**Designing a Minibinder Against a Bacterial Hemerythrin-Like Protein**

Our target was a bacterial hemerythrin-like domain-containing protein, and the sequence we worked with may be one domain of it. Proteins of this family are typically helical bundles, and many bind iron. The binder was a minibinder of 63 residues.

The target sequence: MSDPSQGLKEFFTLEHRQCDGKWAEVESAVGAGAADAVATSWSAFQSDLQKHLRMEEEVLFPAFEQATGMTEGGPTFVMRSEHEQMRGLLEQMGAAADGGEHEELIDLGDTLLMLIQQHNQKEEHMLYPMAEQALAADWTKIRERLAEY

The starting binder: QEEKDYKLYNIAIKLFKKLSDDDEKSDKFIEKIDELVEKDGSPETIRKAMQAIFRFFLRQFRV

A model of the two together, with the target as the first chain:
Amino acid sequence: MSDPSQGLKEFFTLEHRQCDGKWAEVESAVGAGAADAVATSWSAFQSDLQKHLRMEEEVLFPAFEQATGMTEGGPTFVMRSEHEQMRGLLEQMGAAADGGEHEELIDLGDTLLMLIQQHNQKEEHMLYPMAEQALAADWTKIRERLAEY
Amino acid sequence: QEEKDYKLYNIAIKLFKKLSDDDEKSDKFIEKIDELVEKDGSPETIRKAMQAIFRFFLRQFRV
Repeated sequence: MSDPSQGLKEFFTLEHRQCDGKWAEVESAVGAGAADAVATSWSAFQSDLQKHLRMEEEVLFPAFEQATGMTEGGPTFVMRSEHEQMRGLLEQMGAAADGGEHEELIDLGDTLLMLIQQHNQKEEHMLYPMAEQALAADWTKIRERLAEY
Repeated sequence: QEEKDYKLYNIAIKLFKKLSDDDEKSDKFIEKIDELVEKDGSPETIRKAMQAIFRFFLRQFRV
């Protein structure tokens, strides 16, 4: 268990920063020409990002939707759609990484990073503050579920 | 129930205003949304108002 005073917004914002750091490691490995490091860092980044998306889709978004009554017309519907766009890019990047196509990996990664940055801004500035207020009474229980990932 | 819905709505409005400072277009949008909620404060109208706020805000990040 980390910091018990950590709120929902801080928890998920830190997740975003950790994923950002993992991608920077991929970029560094490609820039250094270190093929083994590219494979390792790509695997770690892809795993971390997919975990983050699942935490949101399986725990955060359903709790928010239930608490607010907002579904297809609300922000989580848009976030889920953007997650699927990310997964599409991740599949192409995985193929590039597997084939040793590191220039393609970085080019696709630049596209993914732009999508992530816009996506994260919406979450960090609107969705997470709203969810923190809407789910305040449930946060301790939600945090325990998130720790299982 | 209705009290919780209004509380969440007010939070959404405060967050939107904080992120959209001094924009005449945003101010007029919020005035229209507040007017609708005042006219019909049903849970359905409040939910639709919050959704409209989120959609308006989300468009600001599509630059």

The site combined helical surface with a loop. The helices offered greasy residues, among them Phe77, Val78, Met79, Met126 and Met130, beside polar or charged ones: Glu82, Gln118, Gln121, Lys122, His125 and Gln133. The loop ran through Gly69, Met70, Glu72, Gly73 and Gly74. The starting binder had no confidently modelled placement there, so its own contacts could not be read. Structures and binding effects alike were computed, not measured: each call rests on how a structure prediction model scored the interface.

We made one mutant at a time, always from the running best, which at first was the starting binder.

1. The first mutant carried phenylalanine 57 to arginine, on the binder's helix 3. For the binder in complex with the target, it was predicted to be an affinity-neutral change, and the running best stayed put. The new Arg57 was modelled against the target's Met126. With no reliable view of Phe57 beforehand, we could not say what had been exchanged. Arginine has a long side chain that can lie along a greasy neighbor, which may be why the swap was tolerated.

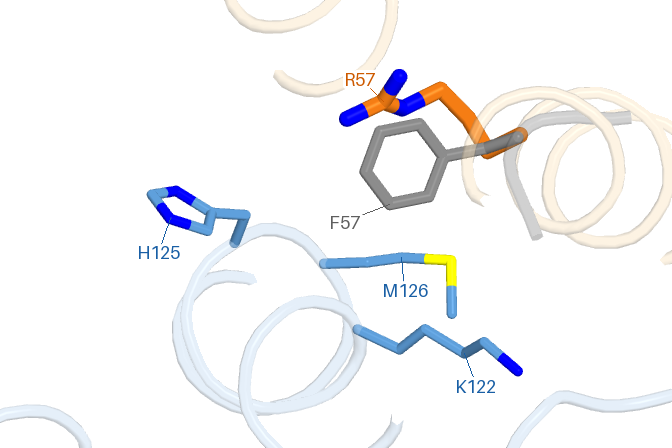
Phenylalanine 57 to arginine, with the old side chain in gray, the new one in orange, and the target's Lys122, His125 and Met126 in blue. Throughout, dashed lines are the polar contacts of just the one model drawn; the text goes by what most predictions agree on, which may be fewer bonds.

2. Next, one position along helix 3, came leucine 58 to aspartate. The mutant was a keeper, predicted to bind the target far better, and it became the running best. Leu58 had no trustworthy placement to compare with. Asp58 was modelled in a salt bridge with the target's Lys122, though it also sat near Glu82, which has the same negative charge. The likely reading is that the attraction to lysine outweighed the repulsion from glutamate.

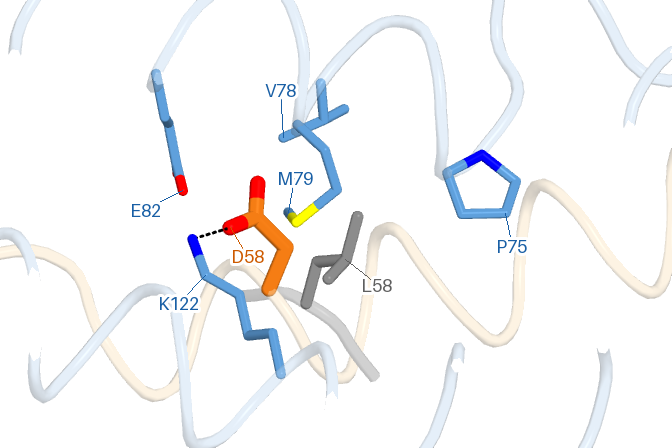
Leucine 58 to aspartate, shown with the target's Pro75, Val78, Met79, Glu82 and Lys122.

3. We then moved to helix 1 for phenylalanine 16 to arginine. Carrying it, the binder was, in relation to the running best, severely impaired in predicted binding, and the mutation was dropped. Phe16 had made only slight contact with the target's Met126, yet with Arg16 the model lost its confident placement altogether. Perhaps a charged side chain was a poor substitute for a greasy one facing methionine, but so faint a contact does not explain so large a drop.

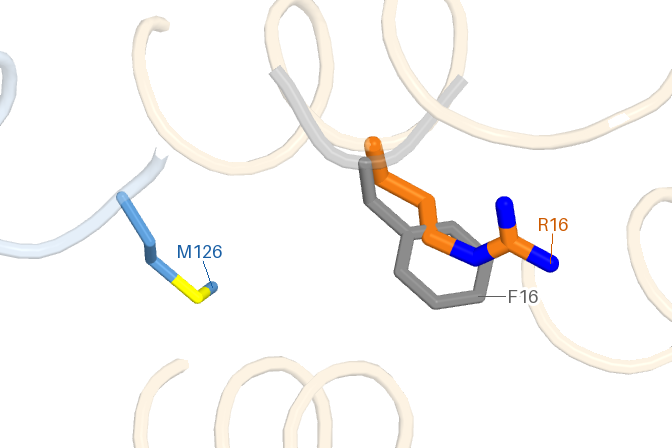
Phenylalanine 16 to arginine, shown with the target's Met126.

4. This mutant carried two mutations on helix 1: aspartate 5 to leucine and leucine 19 to threonine. Taken together, they appeared to favor binding strongly in the prediction, and both went into the running best. Asp5 had no steady contact, while Leu5 rested against the target's Thr68. Residue 19 touched His125 before and after. Elsewhere, the binder's Arg47 gained a side-chain hydrogen bond to the backbone of Thr68. Leucine may have helped by replacing an idle charge with a greasy contact, but the two mutations were never separated.

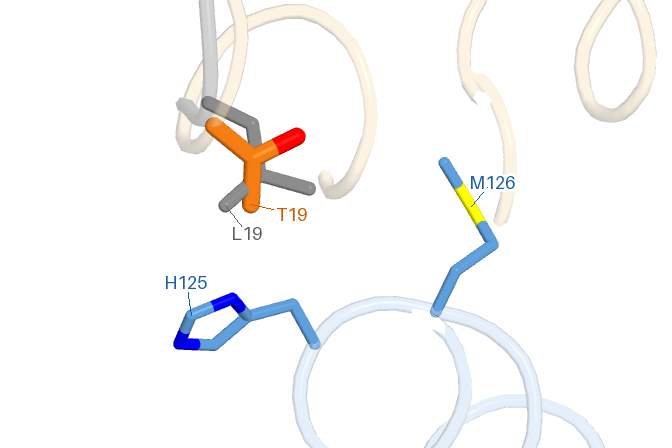
Leucine 19 to threonine, shown with the target's His125 and Met126.

5. Three helix 3 mutations came next: glutamine 51 to isoleucine, isoleucine 53 to leucine, and phenylalanine 57 to tyrosine. There was reason to expect that together they made binding to the target stronger, and all three were carried forward. Ile51 kept the contacts with Met70 and Gly74 but gave up Gly73. Residue 53 lost a faint touch on Met126. Tyr57 held Lys122 and Met126, as Phe57 had. Thr19 now hydrogen-bonded to His125, and Arg55 reached Val78. A greasy side chain suits Met70, which may have contributed, though the credit stays shared.

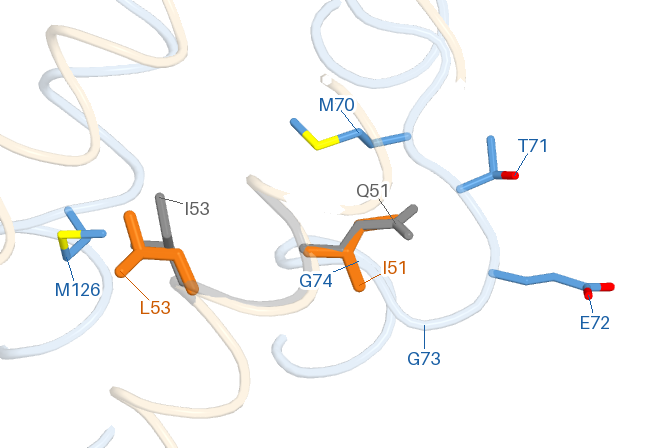
Glutamine 51 to isoleucine and isoleucine 53 to leucine, shown with the target's Met70, Thr71, Glu72, Gly73, Gly74 and Met126.

6. Another triple followed: leucine 8 to isoleucine and isoleucine 11 to valine on helix 1, with phenylalanine 61 to tyrosine on helix 3. For the binder in complex with the target, this was predicted to be a strongly affinity-reducing change, and the running best was kept. On paper the contacts looked healthy. Ile8 still met Met130, Gln133 and Ala134, Val11 added Pro129 to Gln133, and Tyr61 gained a hydrogen bond to Gln121. Losses came elsewhere, where Phe16 left Met126 and Thr19 lost its bond to His125. The contacts do not account for the size of the fall.

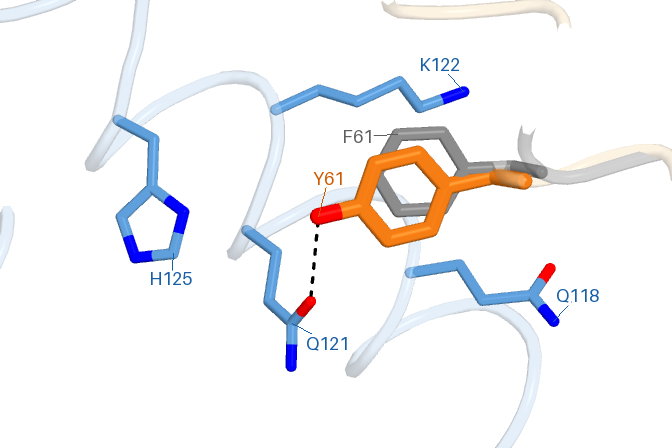
Phenylalanine 61 to tyrosine, shown with the target's Gln118, Gln121, Lys122 and His125.

7. Back at position 57, we tried tyrosine 57 to alanine. The mutant was a drop, predicted to bind the target worse. Tyr57 had rested on Lys122 and Met126, and Ala57 had no steady contact. Phe54 picked up Lys122, but Phe16 lost Met126, Thr19 lost its hydrogen bond to His125, and Phe61 let go of Gln118. Alanine is probably too small to fill the space the aromatic ring had occupied.

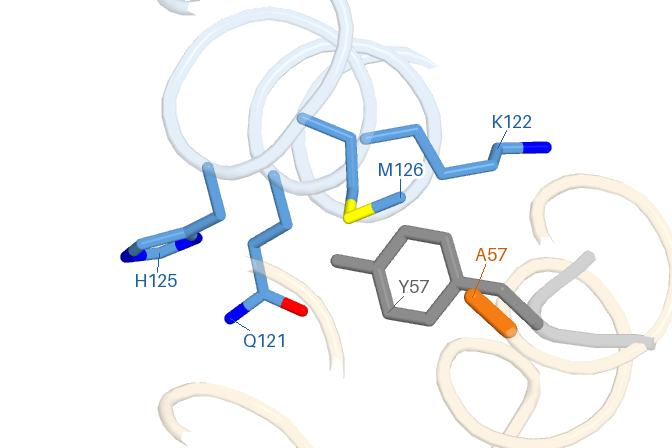
Tyrosine 57 to alanine, shown with the target's Gln121, Lys122, His125 and Met126.

8. The next mutation was lysine 7 to arginine, on helix 1. Carrying it, the binder was, in relation to the running best, essentially unchanged in predicted binding, so the running best stood. Lys7 had only grazed the target's Gln133, and Arg7 did the same. Both side chains are long and positively charged, so little difference would be expected.

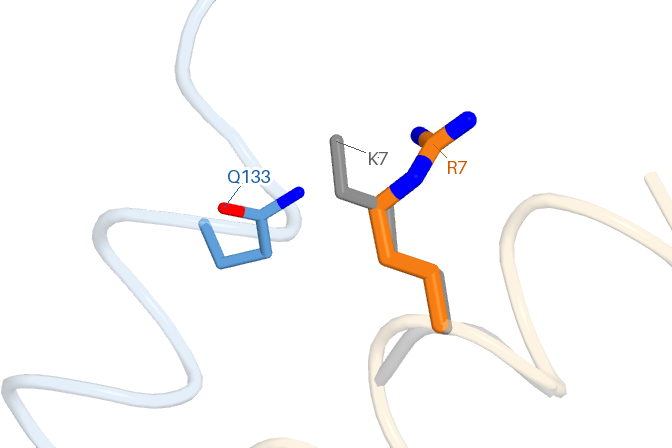
Lysine 7 to arginine, shown with the target's Gln133.

9. Phenylalanine 61 to isoleucine came next, on helix 3. Taken on its own, it appeared to be binding-neutral in the prediction, and it was not carried forward. Ile61 kept all three of its predecessor's neighbors: Gln118, Gln121 and Lys122. Around it, Tyr57 gained hydrogen bonds to Gln121 and His125 and Phe54 reached Lys122, while Phe16 lost Met126. Bulk and greasiness, rather than an aromatic ring, may be what this position needs.

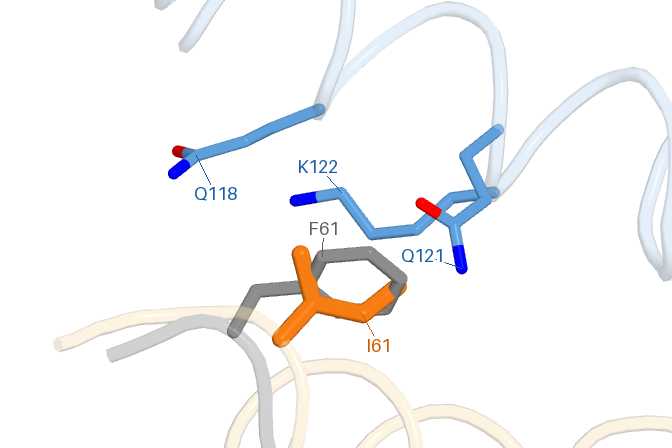
Phenylalanine 61 to isoleucine, shown with the target's Gln118, Gln121 and Lys122.

10. One residue further on, we tested arginine 62 to asparagine. There was reason to expect that it made binding to the target neither stronger nor weaker, and the running best remained. Arg62 had no steady contact. At Asn62 the binder's backbone, not the new side chain, formed a hydrogen bond to Gln118, while Thr19 lost its bond to His125. One polar contact appeared as another went, which may be why little changed.

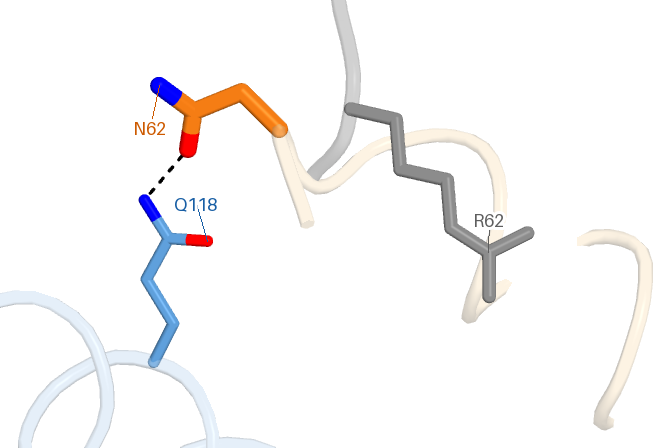
Arginine 62 to asparagine, shown with the target's Gln118.

11. We then combined those last two, phenylalanine 61 to isoleucine with arginine 62 to asparagine. For the binder in complex with the target, the pair was predicted to be an affinity-neutral change, and it was set aside. Ile61 again kept Gln118, Gln121 and Lys122. This time Asn62 hydrogen-bonded to Lys122. That extra polar contact brought no visible gain, perhaps because it lay at the edge of an already greasy patch.

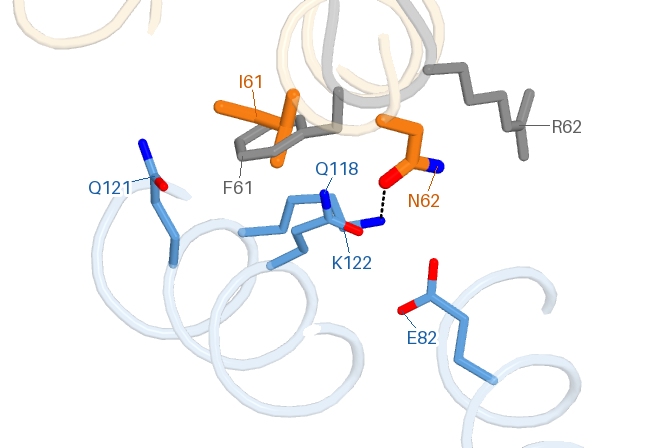
Phenylalanine 61 to isoleucine and arginine 62 to asparagine, shown with the target's Glu82, Gln118, Gln121 and Lys122.

12. This triple carried leucine 15 to glutamate and threonine 19 to methionine on helix 1, plus arginine 55 to leucine on helix 3. The mutant was a drop, predicted to bind the target worse. Glu15 stayed on Pro129. Met19 kept His125 but lost the hydrogen bond to it and the contact with Met126. Leu55 only brushed Gly73 and Val78, where Arg55 had packed on both and hydrogen-bonded to Gly73's backbone. Lost polar contacts may have contributed, but this mutant could not say which mutation mattered.

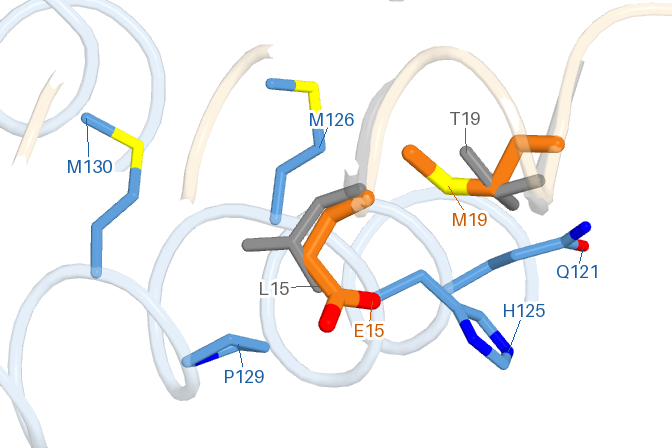
Leucine 15 to glutamate and threonine 19 to methionine, shown with the target's Gln121, His125, Met126, Pro129 and Met130.

13. Three more came together: leucine 8 to phenylalanine, phenylalanine 54 to tyrosine, and tyrosine 57 to glutamate. Carrying them, the binder was, in relation to the running best, severely impaired in predicted binding, and all three were dropped. Before, Leu8 had met Met130, Gln133 and Ala134, Phe54 had sat among Pro75, Val78, Met79 and Met126, and Tyr57 had covered Lys122 and Met126. Afterwards none had a confident placement. Adding polarity to so greasy a pocket may have hurt, but the blame cannot be divided.

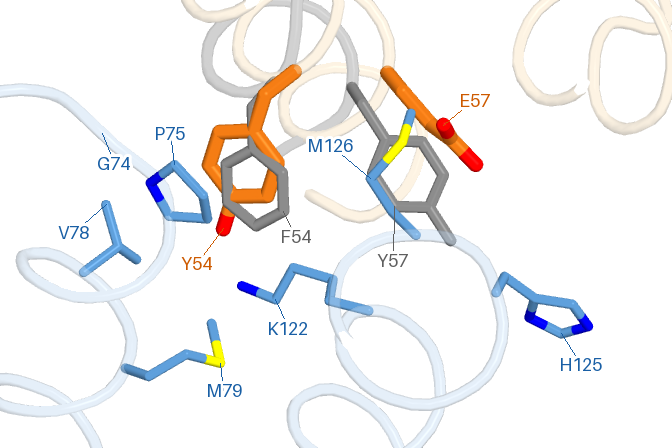
Phenylalanine 54 to tyrosine and tyrosine 57 to glutamate, shown with the target's Gly74, Pro75, Val78, Met79, Lys122, His125 and Met126.

14. Now leucine 15 to glutamate was tested alone. Taken on its own, it appeared to be binding-neutral in the prediction, and the running best was unchanged. Glu15 still rested on Pro129. Leu8 gained Thr68 and Leu53 gained Met126, while Thr19 lost its hydrogen bond to His125. The position seemed to accept a charge, perhaps because its one contact was modest.

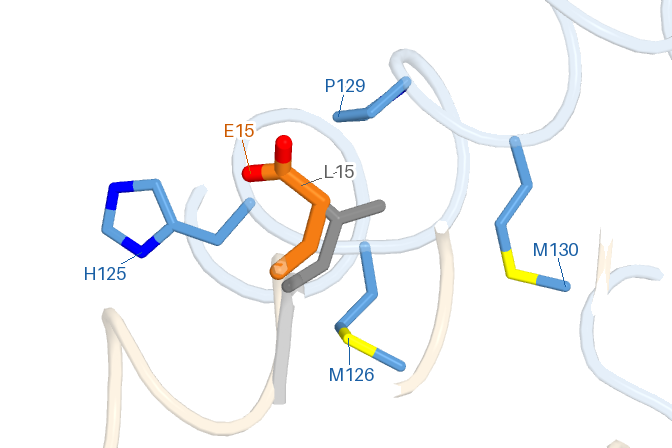
Leucine 15 to glutamate, shown with the target's His125, Met126, Pro129 and Met130.

15. Another triple joined leucine 15 to isoleucine, threonine 19 to serine, and isoleucine 51 to leucine. There was reason to expect that together they made binding to the target much weaker, and they were dropped. Ile15 actually gained neighbors, touching Met126 and Met130 as well as Pro129. Ser19 barely reached His125 and lost its hydrogen bond, and Leu51 kept Gly74 but lost Met70. Phe54 also left Met79, and Arg55 lost Gly73. Serine's smaller size may explain the thin contact at 19, though not the whole fall.

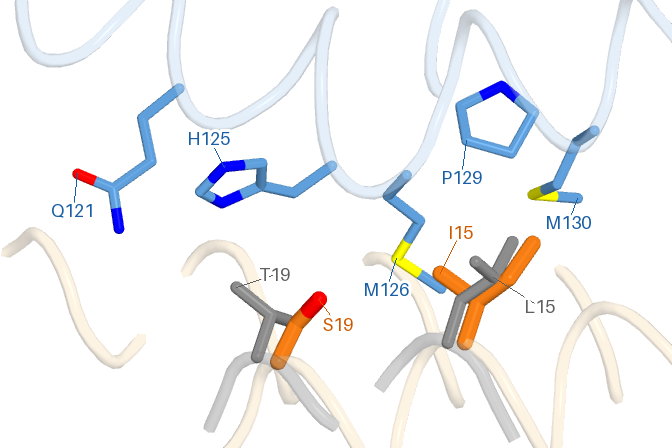
Leucine 15 to isoleucine and threonine 19 to serine, shown with the target's Gln121, His125, Met126, Pro129 and Met130.

16. Next came isoleucine 11 to arginine, on helix 1. For the binder in complex with the target, it was predicted to be an affinity-neutral change, and it was not adopted. Ile11 had rested on Gln133, and so did Arg11. Glutamine is polar, so a charged neighbor there was plausibly no worse than a greasy one.

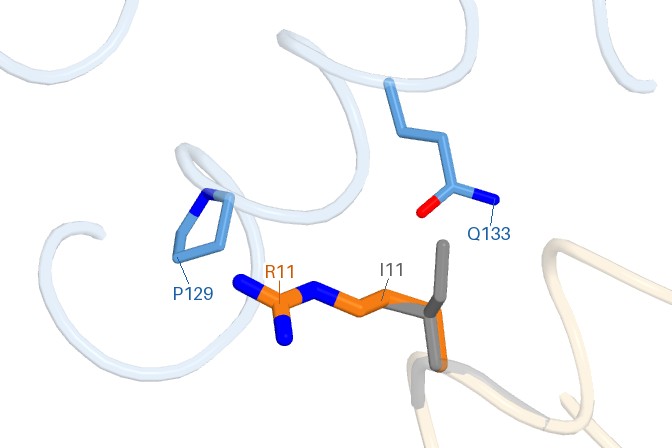
Isoleucine 11 to arginine, shown with the target's Pro129 and Gln133.

17. The last mutant carried lysine 7 to glutamine, threonine 19 to glutamine, and arginine 55 to leucine. It brought no gain and no loss in predicted binding, and the running best stood. Gln7 still grazed Gln133. Gln19 kept both the packing and the hydrogen bond to His125, losing only Met126. Leu55 again made fainter contact with Gly73 and Val78. Glutamine can hydrogen-bond as threonine can, which may be why it was tolerated.

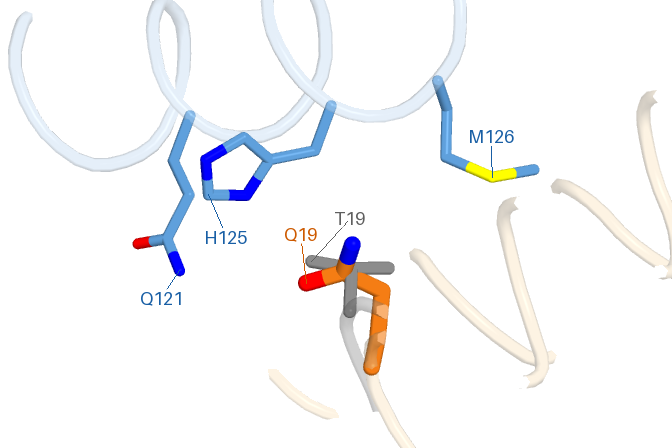
Threonine 19 to glutamine, shown with the target's Gln121, His125 and Met126.

The overall best was therefore the fifth mutant, carrying aspartate 5 to leucine, leucine 19 to threonine, glutamine 51 to isoleucine, isoleucine 53 to leucine, phenylalanine 57 to tyrosine and leucine 58 to aspartate. It was predicted to bind far better than the starting binder, with a confidently modelled interface.

The final binder: QEEKLYKLYNIAIKLFKKTSDDDEKSDKFIEKIDELVEKDGSPETIRKAMIALFRFYDRQFRV

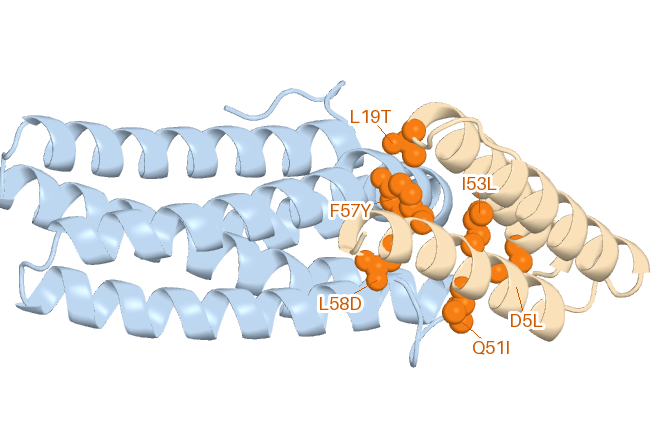
The whole final complex, with the target in pale blue, the binder in pale orange, and the side chains that differ from the start as orange spheres.

So what did this target want from a binder? The predictions favored a greasy core with a few well-placed polar contacts. The clearest single lesson was at position 58, where an acid facing the target's Lys122 brought a large predicted gain. Position 57 favored an aromatic residue over alanine beside Lys122 and Met126; arginine was neutral there, but only in the starting binder. Position 16 favored phenylalanine and did not accept arginine.

Other lessons were softer. Phe54 sat in the greasiest pocket, and its one replacement, tyrosine, failed in mixed company. Position 61 accepted isoleucine as readily as phenylalanine. Leucine at 5 and isoleucine at 51 arrived in winning groups, so their own shares are unknown. At 19, threonine or glutamine could hydrogen-bond to His125, while methionine and serine appeared in weakened mutants. Since glutamate 15 was neutral alone and leucine 55 sat in a neutral triple, methionine 19 is the leading suspect in mutant 12, though unproven. That hydrogen bond also vanished in some neutral mutants, so it looked helpful at most.

Positions 7, 11, 15 and 62 each accepted a polar or charged change, leaving them free for other purposes. What the predictions advised against was a charge at 16, a cut back to alanine at 57, and trust in contact lists alone: mutant 6 kept nearly all its contacts and still fell far.